Recognition of a DUF4186 domain-containing protein by a helical minibinder

The site on this DUF4186 domain-containing protein posed a mixed chemical problem. Aromatic rings, which favor burial, lay among arginines and lysines, which need water or polar partners, on a surface made of both helices and loops. A 71-residue minibinder had to accommodate both kinds of chemistry. All structures and binding effects described here were model predictions, and experiments might show otherwise.

Target sequence: MILTLYSGVMQPKYDTQWVQGMLAKLAKSKFRASFTLSVKDRAYARSKGLDTIDRHAHDMLGTRVGAAFPVKDGKQTPYRGHPVFTAQHATGTCCRTCMERWYGIPKGHELTPDEINHLSAVIMAWIERDMREHPVQAASHEAEQLTLL

Starting binder, the initial lead: QYSESVLDGLSDEERQTLKNLQEIAAEKDVEKGMSEKKAKEIYKQAILGYLDEGFSYEQVKQIMINIADAQ

Predicted complex (target, then binder):
Amino acid sequence: MILTLYSGVMQPKYDTQWVQGMLAKLAKSKFRASFTLSVKDRAYARSKGLDTIDRHAHDMLGTRVGAAFPVKDGKQTPYRGHPVFTAQHATGTCCRTCMERWYGIPKGHELTPDEINHLSAVIMAWIERDMREHPVQAASHEAEQLTLL
Amino acid sequence: QYSESVLDGLSDEERQTLKNLQEIAAEKDVEKGMSEKKAKEIYKQAILGYLDEGFSYEQVKQIMINIADAQ
């Protein structure tokens, strides 16, 4: 029972209590709460669809931060350039030091497929919430932004 | 804007080390076309944010080293 919140069986298909609990914890941090997607990154996510963005999240976790000790300088998550990158900073999945702090995943331990699934679920839930909180009326905002200068 | 009081527990050497790392990380973003002011502010806010979350100096230093080493 203690590990059911950890089980991958629930995570891939549904936004779970564990995922929502993590988002609530992250929202208490002023730093993590300060992240939001750009208009461009939201448009990209809508265009590709969330299944594609989820695949990107799995790939980025595995290839950029998944090694026990990442071999190359590419282990740091950029602050912008893809919706998953912003979400990784917002969810504490941007580096192994942050993952250890927020998720208890020790350094020196290669991320398992199950861990990647759980972390991806938090990333995707964060993205979905950000998109829901910023609906498609961005065209009015973008035009207004251009005229204020 | 974070209160810079999160720096109060750090020695002058520790503050200078984090500032140096901030500047190295910012230089890489400037090379990619970001304004110097914006790049420096991003990493300043990140350092202050990590400290505000309760990361130790050594943890923040490690995070910033990893950022500075990423290309």
């Amino acid at each position: 029972m203690i590990l059911t919140l950890y089980s991958g069986v629930m995570q891939p298909k549904y936004d779970t209590q564990w995922v929502q609990g993590m988002l609530a914890k992250l929202a208490k941090s002023k730093f993590r709460a300060s992240f939001t997607l750009s208009v461009k990154d939201r448009a990209y996510a809508r265009s590709k669809g969330l299944d594609t963005i989820d695949r990107h999240a799995h790939d980025m976790l595995g290839t950029r931060v998944g090694a026990a000790f990442p071999v190359k300088d590419g282990k740091q998550t950029p602050y912008r350039g893809h919706p998953v990158f912003t979400a990784q900073h917002a969810t504490g999945t941007c580096c192994r030091t942050c993952m250890e702090r927020w998720y208890g995943i020790p350094k020196g331990h290669e991320l398992t497929p199950d861990e990647i699934n759980h972390l991806s679920a938090v990333i995707m839930a964060w993205i979905e919430r950000d998109m829901r909180e910023h609906p498609v009326q961005a065209a009015s905002h973008e035009a207004e932004q251009l005229t204020l200068l | 804007q974070y209160s810079e009081s999160v720096l109060d527990g750090l020695s002058d050497e520790e503050r200078q080390t984090l500032k140096n790392l901030q500047e190295i990380a910012a230089e890489k973003d400037v090379e990619k076309g970001m304004s110097e002011k914006k790049a420096k502010e991003i990493y300043k806010q990140a350092i202050l944010g990590y400290l505000d979350e309760g990361f130790s100096y050594e943890q923040v230093k490690q995070i910033m080293i990893n950022i500075a080493d990423a290309q």

The first mutant, p.Glu53Val, was predicted to be severely damaging. In the lead, Glu53 of binder helix 3 formed a salt bridge with target Arg32, hydrogen-bonded to Ser29, lay against Phe31 and Trp102, and reached Arg101 through a backbone hydrogen bond. Valine is short and uncharged, and no reliable binding mode emerged, plausibly because the carboxylate interactions were gone.

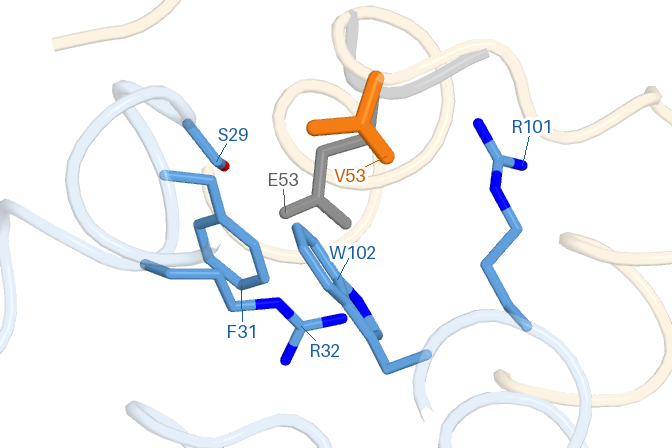
The p.Glu53Val replacement on the lead's pose, with the old side chain gray, the new one orange, and target Ser29, Phe31, Arg32, Arg101 and Trp102 blue. Only one of the repeated predictions is pictured each time, with dashes for its possible hydrogen bonds; a bond that most other predictions lack is treated as absent in the text.

For p.Glu53Val/p.Gln59Met, the predicted effect was strongly negative. Gln59 in binder helix 4 had rested against target Thr97. Methionine offered a more hydrophobic surface there, but the complex remained uncertain, and the valine alone had been enough to cause that.

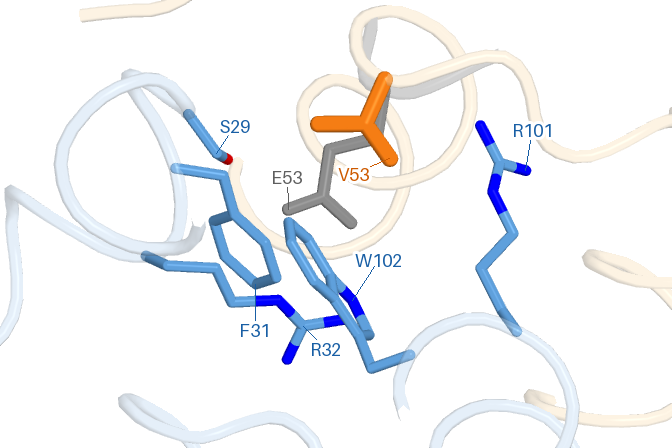
The p.Glu53Val replacement overlaid on the lead's pose near target Ser29, Phe31, Arg32, Arg101 and Trp102.

The mutant p.Glu53Gly was computed to be highly unfavorable and could not be placed with confidence. Glycine removed the side chain that had engaged target Ser29 and Arg32, and it also tends to destabilize helices. Crowding by valine was therefore unlikely to be the whole explanation for the earlier losses.

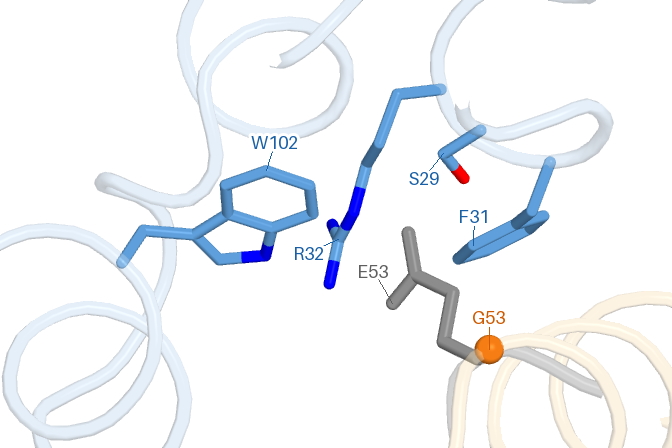
The p.Glu53Gly replacement on the lead's pose beside target Ser29, Phe31, Arg32 and Trp102.

With p.Tyr50Ala/p.Glu53Arg, a much weaker binder was expected. Tyr50 in binder helix 3 had leaned on target Phe31 and hydrogen-bonded to Tyr79, a double role that a methyl group could not fill. Arginine meanwhile brought a like charge toward target Arg32. Either change might have explained the lack of a dependable pose.

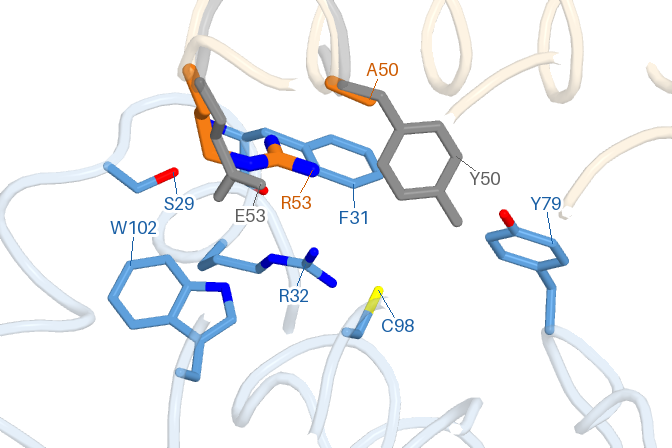
The p.Tyr50Ala/p.Glu53Arg replacements on the lead's pose with target Ser29, Phe31, Arg32, Tyr79, Cys98 and Trp102.

The combination p.Tyr2Val/p.Met34Tyr/p.Glu53Trp/p.Asn66Asp was predicted to be very damaging. The binder's loop residues Tyr2 and Met34 had contacted target Lys30 and Phe31, and target Arg80, respectively, while its Asn66 only grazed Gln76. No trustworthy arrangement was found. A bulky indole in place of the carboxylate was a likely cause, though not an isolated one.

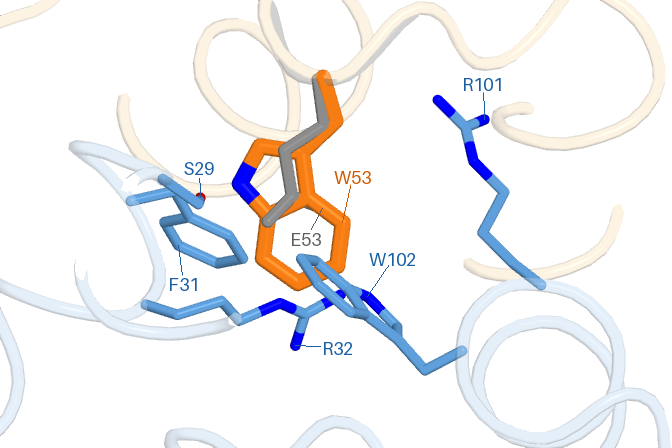
The p.Glu53Trp replacement on the lead's pose among target Ser29, Phe31, Arg32, Arg101 and Trp102.

The predicted effect of p.Gln71Arg was negative. Neither side chain made a persistent target contact from this C-terminal position, so the contacts left the result unexplained. Extra positive charge may have been unwelcome near a basic site.

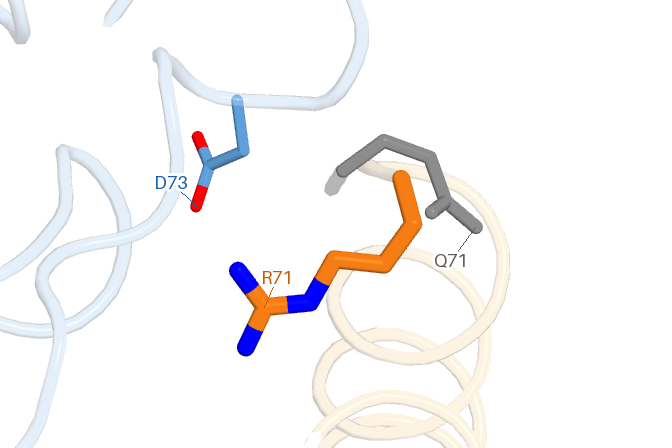
The p.Gln71Arg replacement with target Asp73.

The mutant p.Tyr2Phe/p.Glu4Asp/p.Glu23Asp/p.Ile63Met was computed to be favorable and became the current lead. Binder Phe2 still lay against target Lys30 and Phe31, although tyrosine's hydrogen bond to the Phe31 backbone was lost. Met63 in helix 4 kept the contact with target Thr97, and the shortened acids in helices 1 and 2 stayed out of the interface. Elsewhere, binder Ile42 gained target Tyr79 and binder Gln59 left Thr97. No single replacement could be credited, but the hydroxyl at position 2 appeared dispensable.

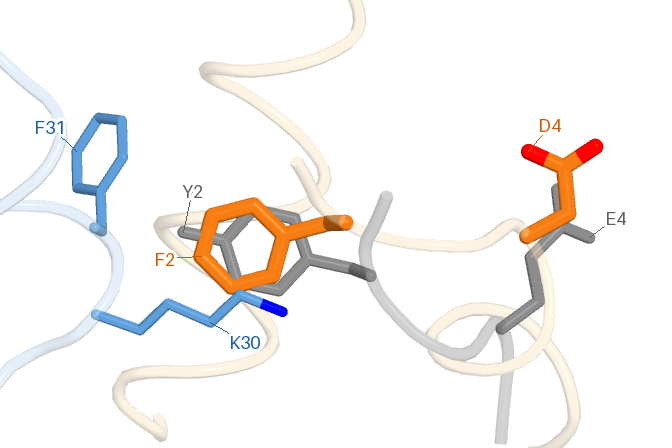
The p.Tyr2Phe/p.Glu4Asp replacements with target Lys30 and Phe31.

A weaker binder was expected from p.Phe2Gln/p.Ile42Tyr/p.Tyr50Asn/p.Asp69Gln. Binder Gln2 retained target Phe31 but lost Lys30, and binder Gln69 met Lys72 more faintly than aspartate had. Tyr42 added target Arg80 to its Tyr79 contact, while Asn50 traded Phe31 and Tyr79 for a hydrogen bond to Arg32. The loss of aromatic surface around Phe31 may have outweighed these gains.

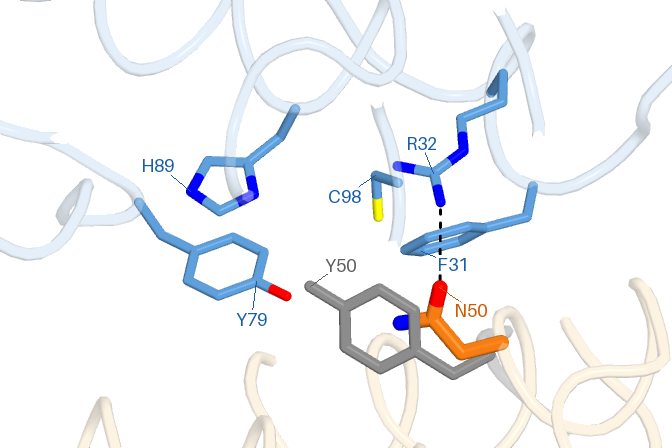
The p.Tyr50Asn replacement amid target Phe31, Arg32, Tyr79, His89 and Cys98.

On its own, p.Tyr43Ile was predicted to be damaging. Tyr43 in binder helix 3 had rested on target Tyr79, whereas isoleucine made no lasting contact, and neighboring Ile42 also lost that ring. Hydrophobicity alone seemed insufficient without the reach and flat face of an aromatic side chain.

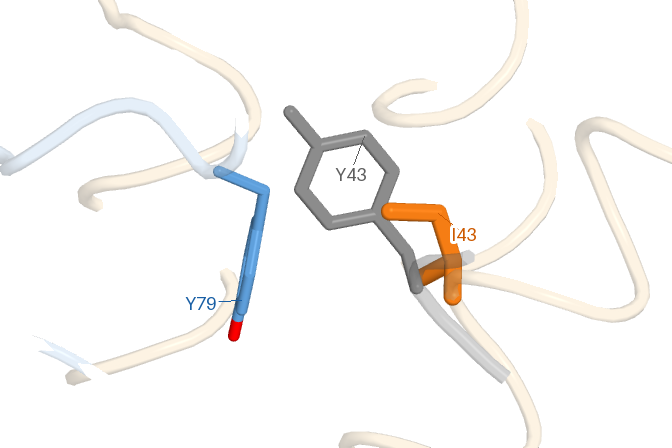
The p.Tyr43Ile replacement beside target Tyr79.

For p.Tyr50Trp/p.Glu53Asp/p.Gly54Lys/p.Met63Leu, the predicted effect was sharply negative, and the binder's placement became uncertain. Aspartate preserved the charge but shortened the reach toward target Arg32. Tryptophan enlarged the ring serving target Phe31 and Tyr79, lysine put a cation in the loop beside Arg101, and leucine altered the contact with Thr97. Keeping an acid was not enough in this company, though the blame could not be divided.

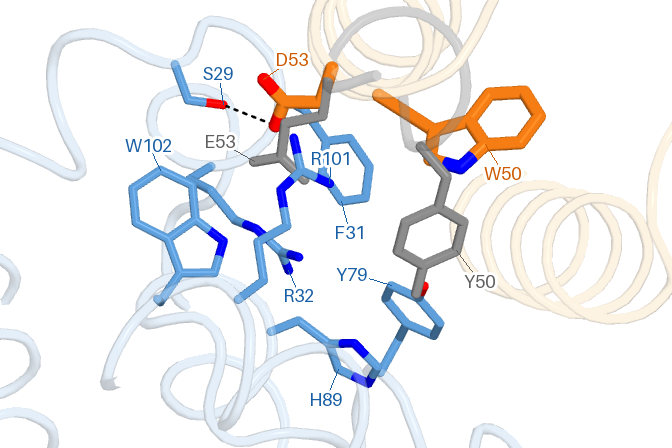
The p.Tyr50Trp/p.Glu53Asp replacements on the lead's pose with target Ser29, Phe31, Arg32, Tyr79, His89, Arg101 and Trp102.

The replacement p.Lys38Tyr was predicted to be tolerated, with no appreciable change, and was not retained. Lysine in binder helix 3 had no regular partner, and tyrosine merely brushed target Arg80, probably burying too little surface to matter.

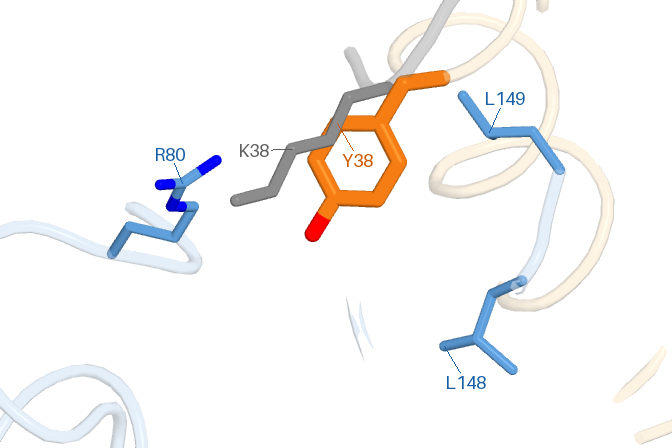
The p.Lys38Tyr replacement near target Arg80, Leu148 and Leu149.

The pair p.Glu41Ser/p.Gln45Trp was predicted to be advantageous and was carried forward. Both lay in binder helix 3, where position 41 stayed clear of the target. Gln45 had only skimmed target Phe31, but Trp45 settled against Phe31 and Ser34 and hydrogen-bonded to the latter. An indole combines a broad nonpolar face with a hydrogen-bond donor, which made it the likelier contributor, although it was not tested alone.

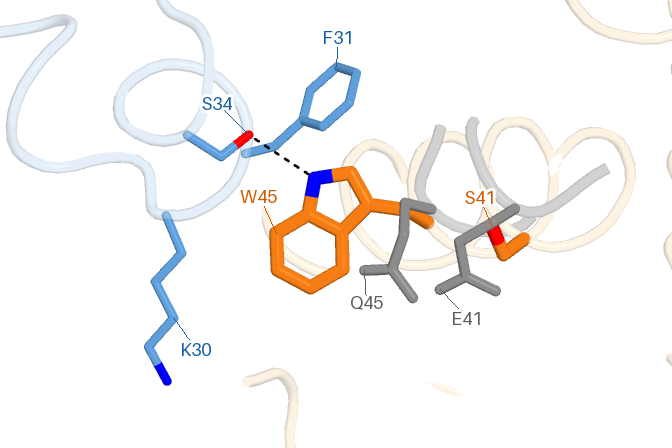
The p.Glu41Ser/p.Gln45Trp replacements with target Lys30, Phe31 and Ser34.

The mutant p.Glu53Lys was computed to be strongly unfavorable. Lysine had the length to lie along target Trp102, but it replaced the salt bridge to Arg32 with probable repulsion and could not accept a hydrogen bond from Ser29. Even with the improved lead, no credible complex resulted.

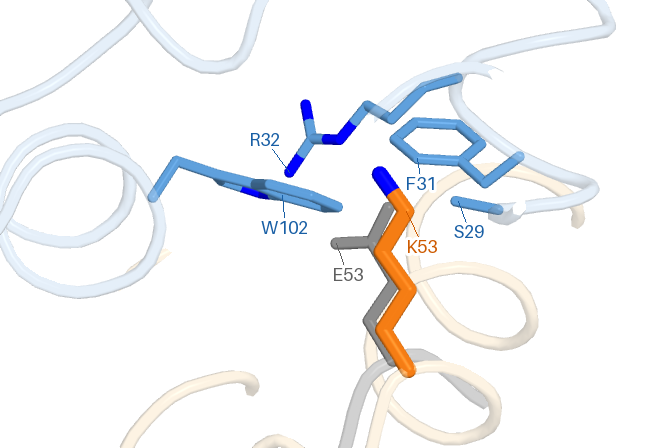
The p.Glu53Lys replacement on the lead's pose facing target Ser29, Phe31, Arg32 and Trp102.

A far weaker binder was expected with p.Tyr50Trp/p.Phe55Lys/p.Asn66Gln/p.Ala70Val. Phe55, in the binder loop after helix 3, had covered target Thr97, Cys98 and Arg101, so lysine exchanged a ring for a charge beside an arginine. Tryptophan removed the hydroxyl suited to bonding with target Tyr79, and the helix 4 replacements added bulk near Gln76. The pose was unreliable, leaving the individual effects unresolved.

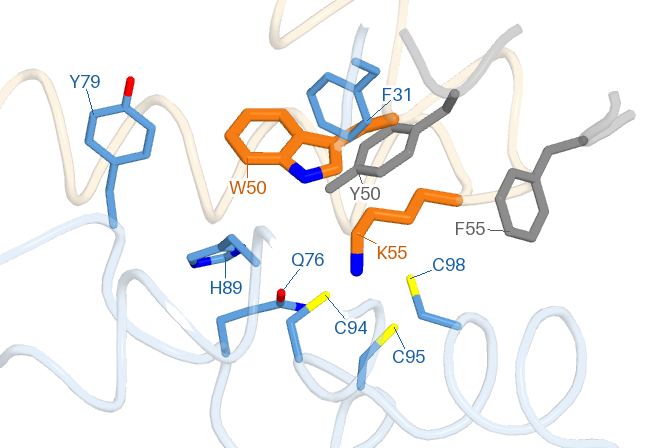
The p.Tyr50Trp/p.Phe55Lys replacements with target Phe31, Gln76, Tyr79, His89, Cys94, Cys95 and Cys98.

The isomeric replacement p.Ile42Leu was computed to be unfavorable. In the current lead, Ile42 of binder helix 3 lightly touched target Arg80. Leucine lay against Tyr79 instead, but a salt bridge between binder Asp29 and target Arg80 disappeared. The altered branching may have bought a nonpolar contact at the expense of a more valuable ion pair.

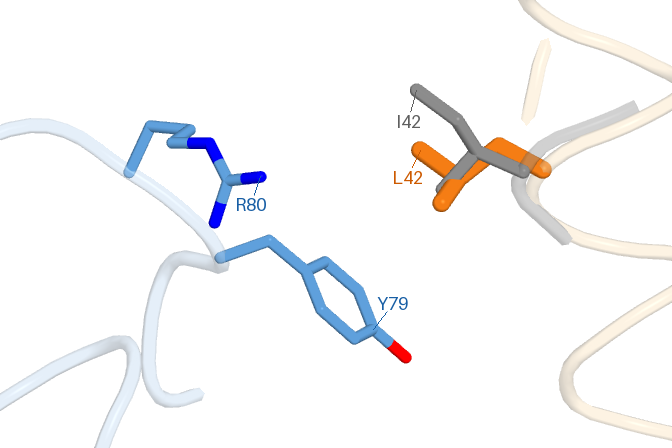
The p.Ile42Leu replacement beside target Tyr79 and Arg80.

For p.Val6Leu, the predicted effect was positive, and this mutant became the current lead. Neither residue engaged the target from binder helix 1, so the contacts offered no explanation. Leucine's greater helix propensity or better packing within the binder might have helped.

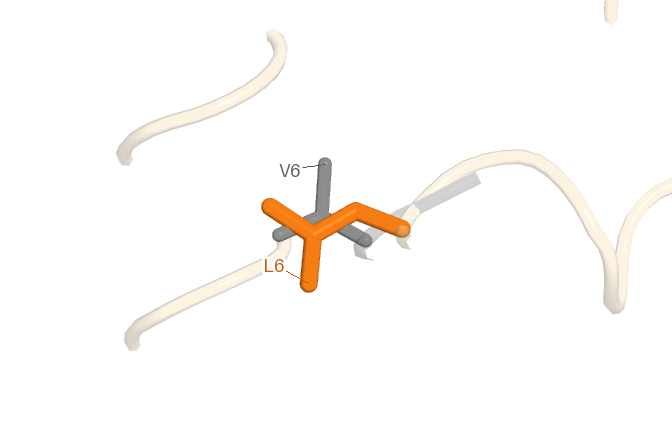
The p.Val6Leu replacement, with no target residue close enough to be drawn.

The mutant p.Asp29Lys/p.Ile42Pro/p.Gly49Asn/p.Ala70Leu was predicted to be severely damaging. In binder helix 2, Lys29 gave up the salt bridge to target Arg80 for a hydrogen bond to the Leu148 backbone. Pro42, liable to distort helix 3, exchanged target Tyr79 and Leu148 for Leu149. Binder Asn49 gained closer contact with Phe31 and Leu70 kept Gln76. However, the binder's Phe2 lost Phe31, its Tyr43 lost Tyr79, and its Trp45 lost the bond to Ser34, suggesting widespread disruption.

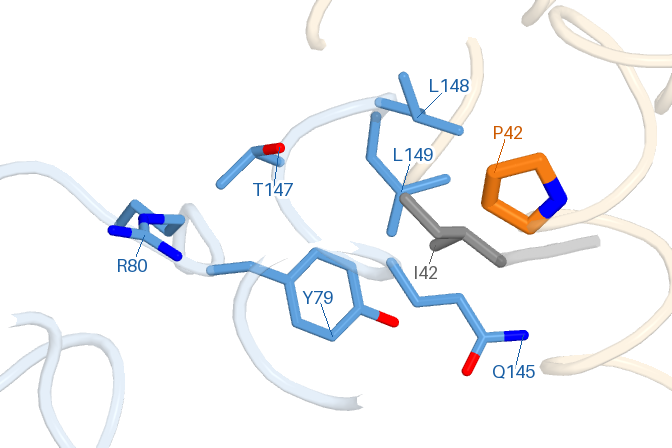
The p.Ile42Pro replacement with target Tyr79, Arg80, Gln145, Thr147, Leu148 and Leu149.

The predicted effect of p.Glu53Ile/p.Gln71Asn was strongly negative. Binder Ile53 touched target Phe31 and kept the backbone bond to Arg101, but abandoned Ser29, Arg32 and Trp102. Binder Gln71, which by then hydrogen-bonded to target Arg80, gave way to an asparagine bonded to the Tyr79 backbone. Binder Ala46 lost Phe31, and Tyr50 lost its bond to Tyr79. Despite the accompanying replacement, the result fitted a need for glutamate's side chain beyond the backbone interaction.

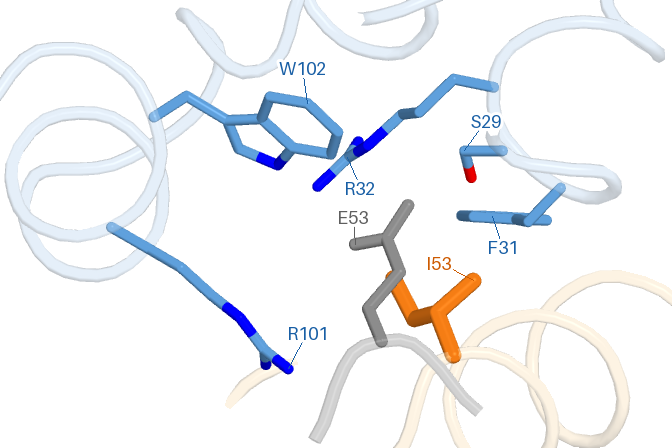
The p.Glu53Ile replacement among target Ser29, Phe31, Arg32, Arg101 and Trp102.

With p.Asp29Leu, a much weaker binder was expected. Leucine could not pair with target Arg80 and found no other steady partner. New contacts arose elsewhere, including binder Trp45 with target Phe35, but the hydrogen bonds from Trp45 to target Ser34 and from Tyr50 to target Tyr79 were lost. This single replacement suggested that the salt bridge helped hold the wider interface in register.

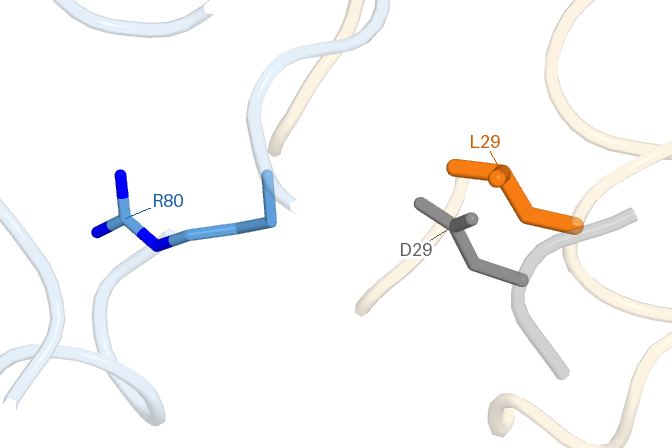
The p.Asp29Leu replacement beside target Arg80.

The best design overall carried p.Tyr2Phe/p.Glu4Asp/p.Val6Leu/p.Glu23Asp/p.Glu41Ser/p.Gln45Trp/p.Ile63Met. It was expected to be a much stronger binder than the starting design, and its interface was modelled with confidence.

Final sequence: QFSDSLLDGLSDEERQTLKNLQDIAAEKDVEKGMSEKKAKSIYKWAILGYLDEGFSYEQVKQMMINIADAQ

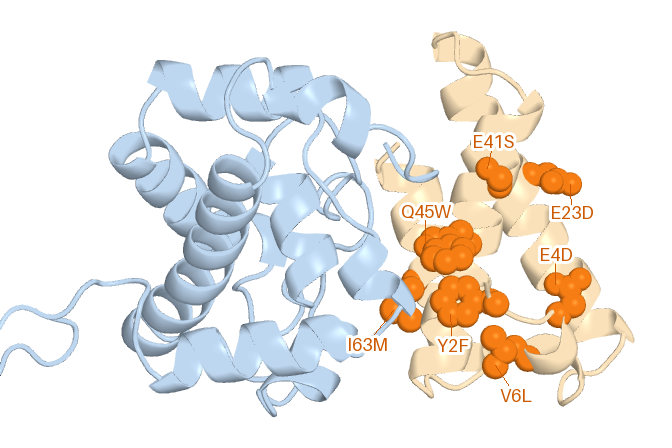
The whole final complex, with the target pale blue, the binder pale orange, and side chains that differ from the start as orange spheres.

The predictions favored a binder that met the target's arginines with carboxylates and its aromatic rings with rings. Binder Glu53, paired with target Arg32 and hydrogen-bonded to Ser29, and binder Asp29, paired with target Arg80, had the clearest support. Around target Phe31, the preferred design placed Phe2, Trp45 and Tyr50, with the small Ala46 among them and polar groups available for target Ser34 and Tyr79. Target Tyr79 was best served by an aromatic residue at binder position 43 and by isoleucine rather than leucine at 42. Binder Phe55 covered target Thr97, Cys98 and Arg101, although its value, like that of Tyr50, was never isolated. Away from the interface, leucine was preferred to valine at binder position 6. The predictions disfavored neutralizing or reversing either key acid, adding positive charge at the binder's C terminus, and accepting new contacts at the cost of the salt bridges. Proline in helix 3 also appeared best avoided, though it was tested only in combination.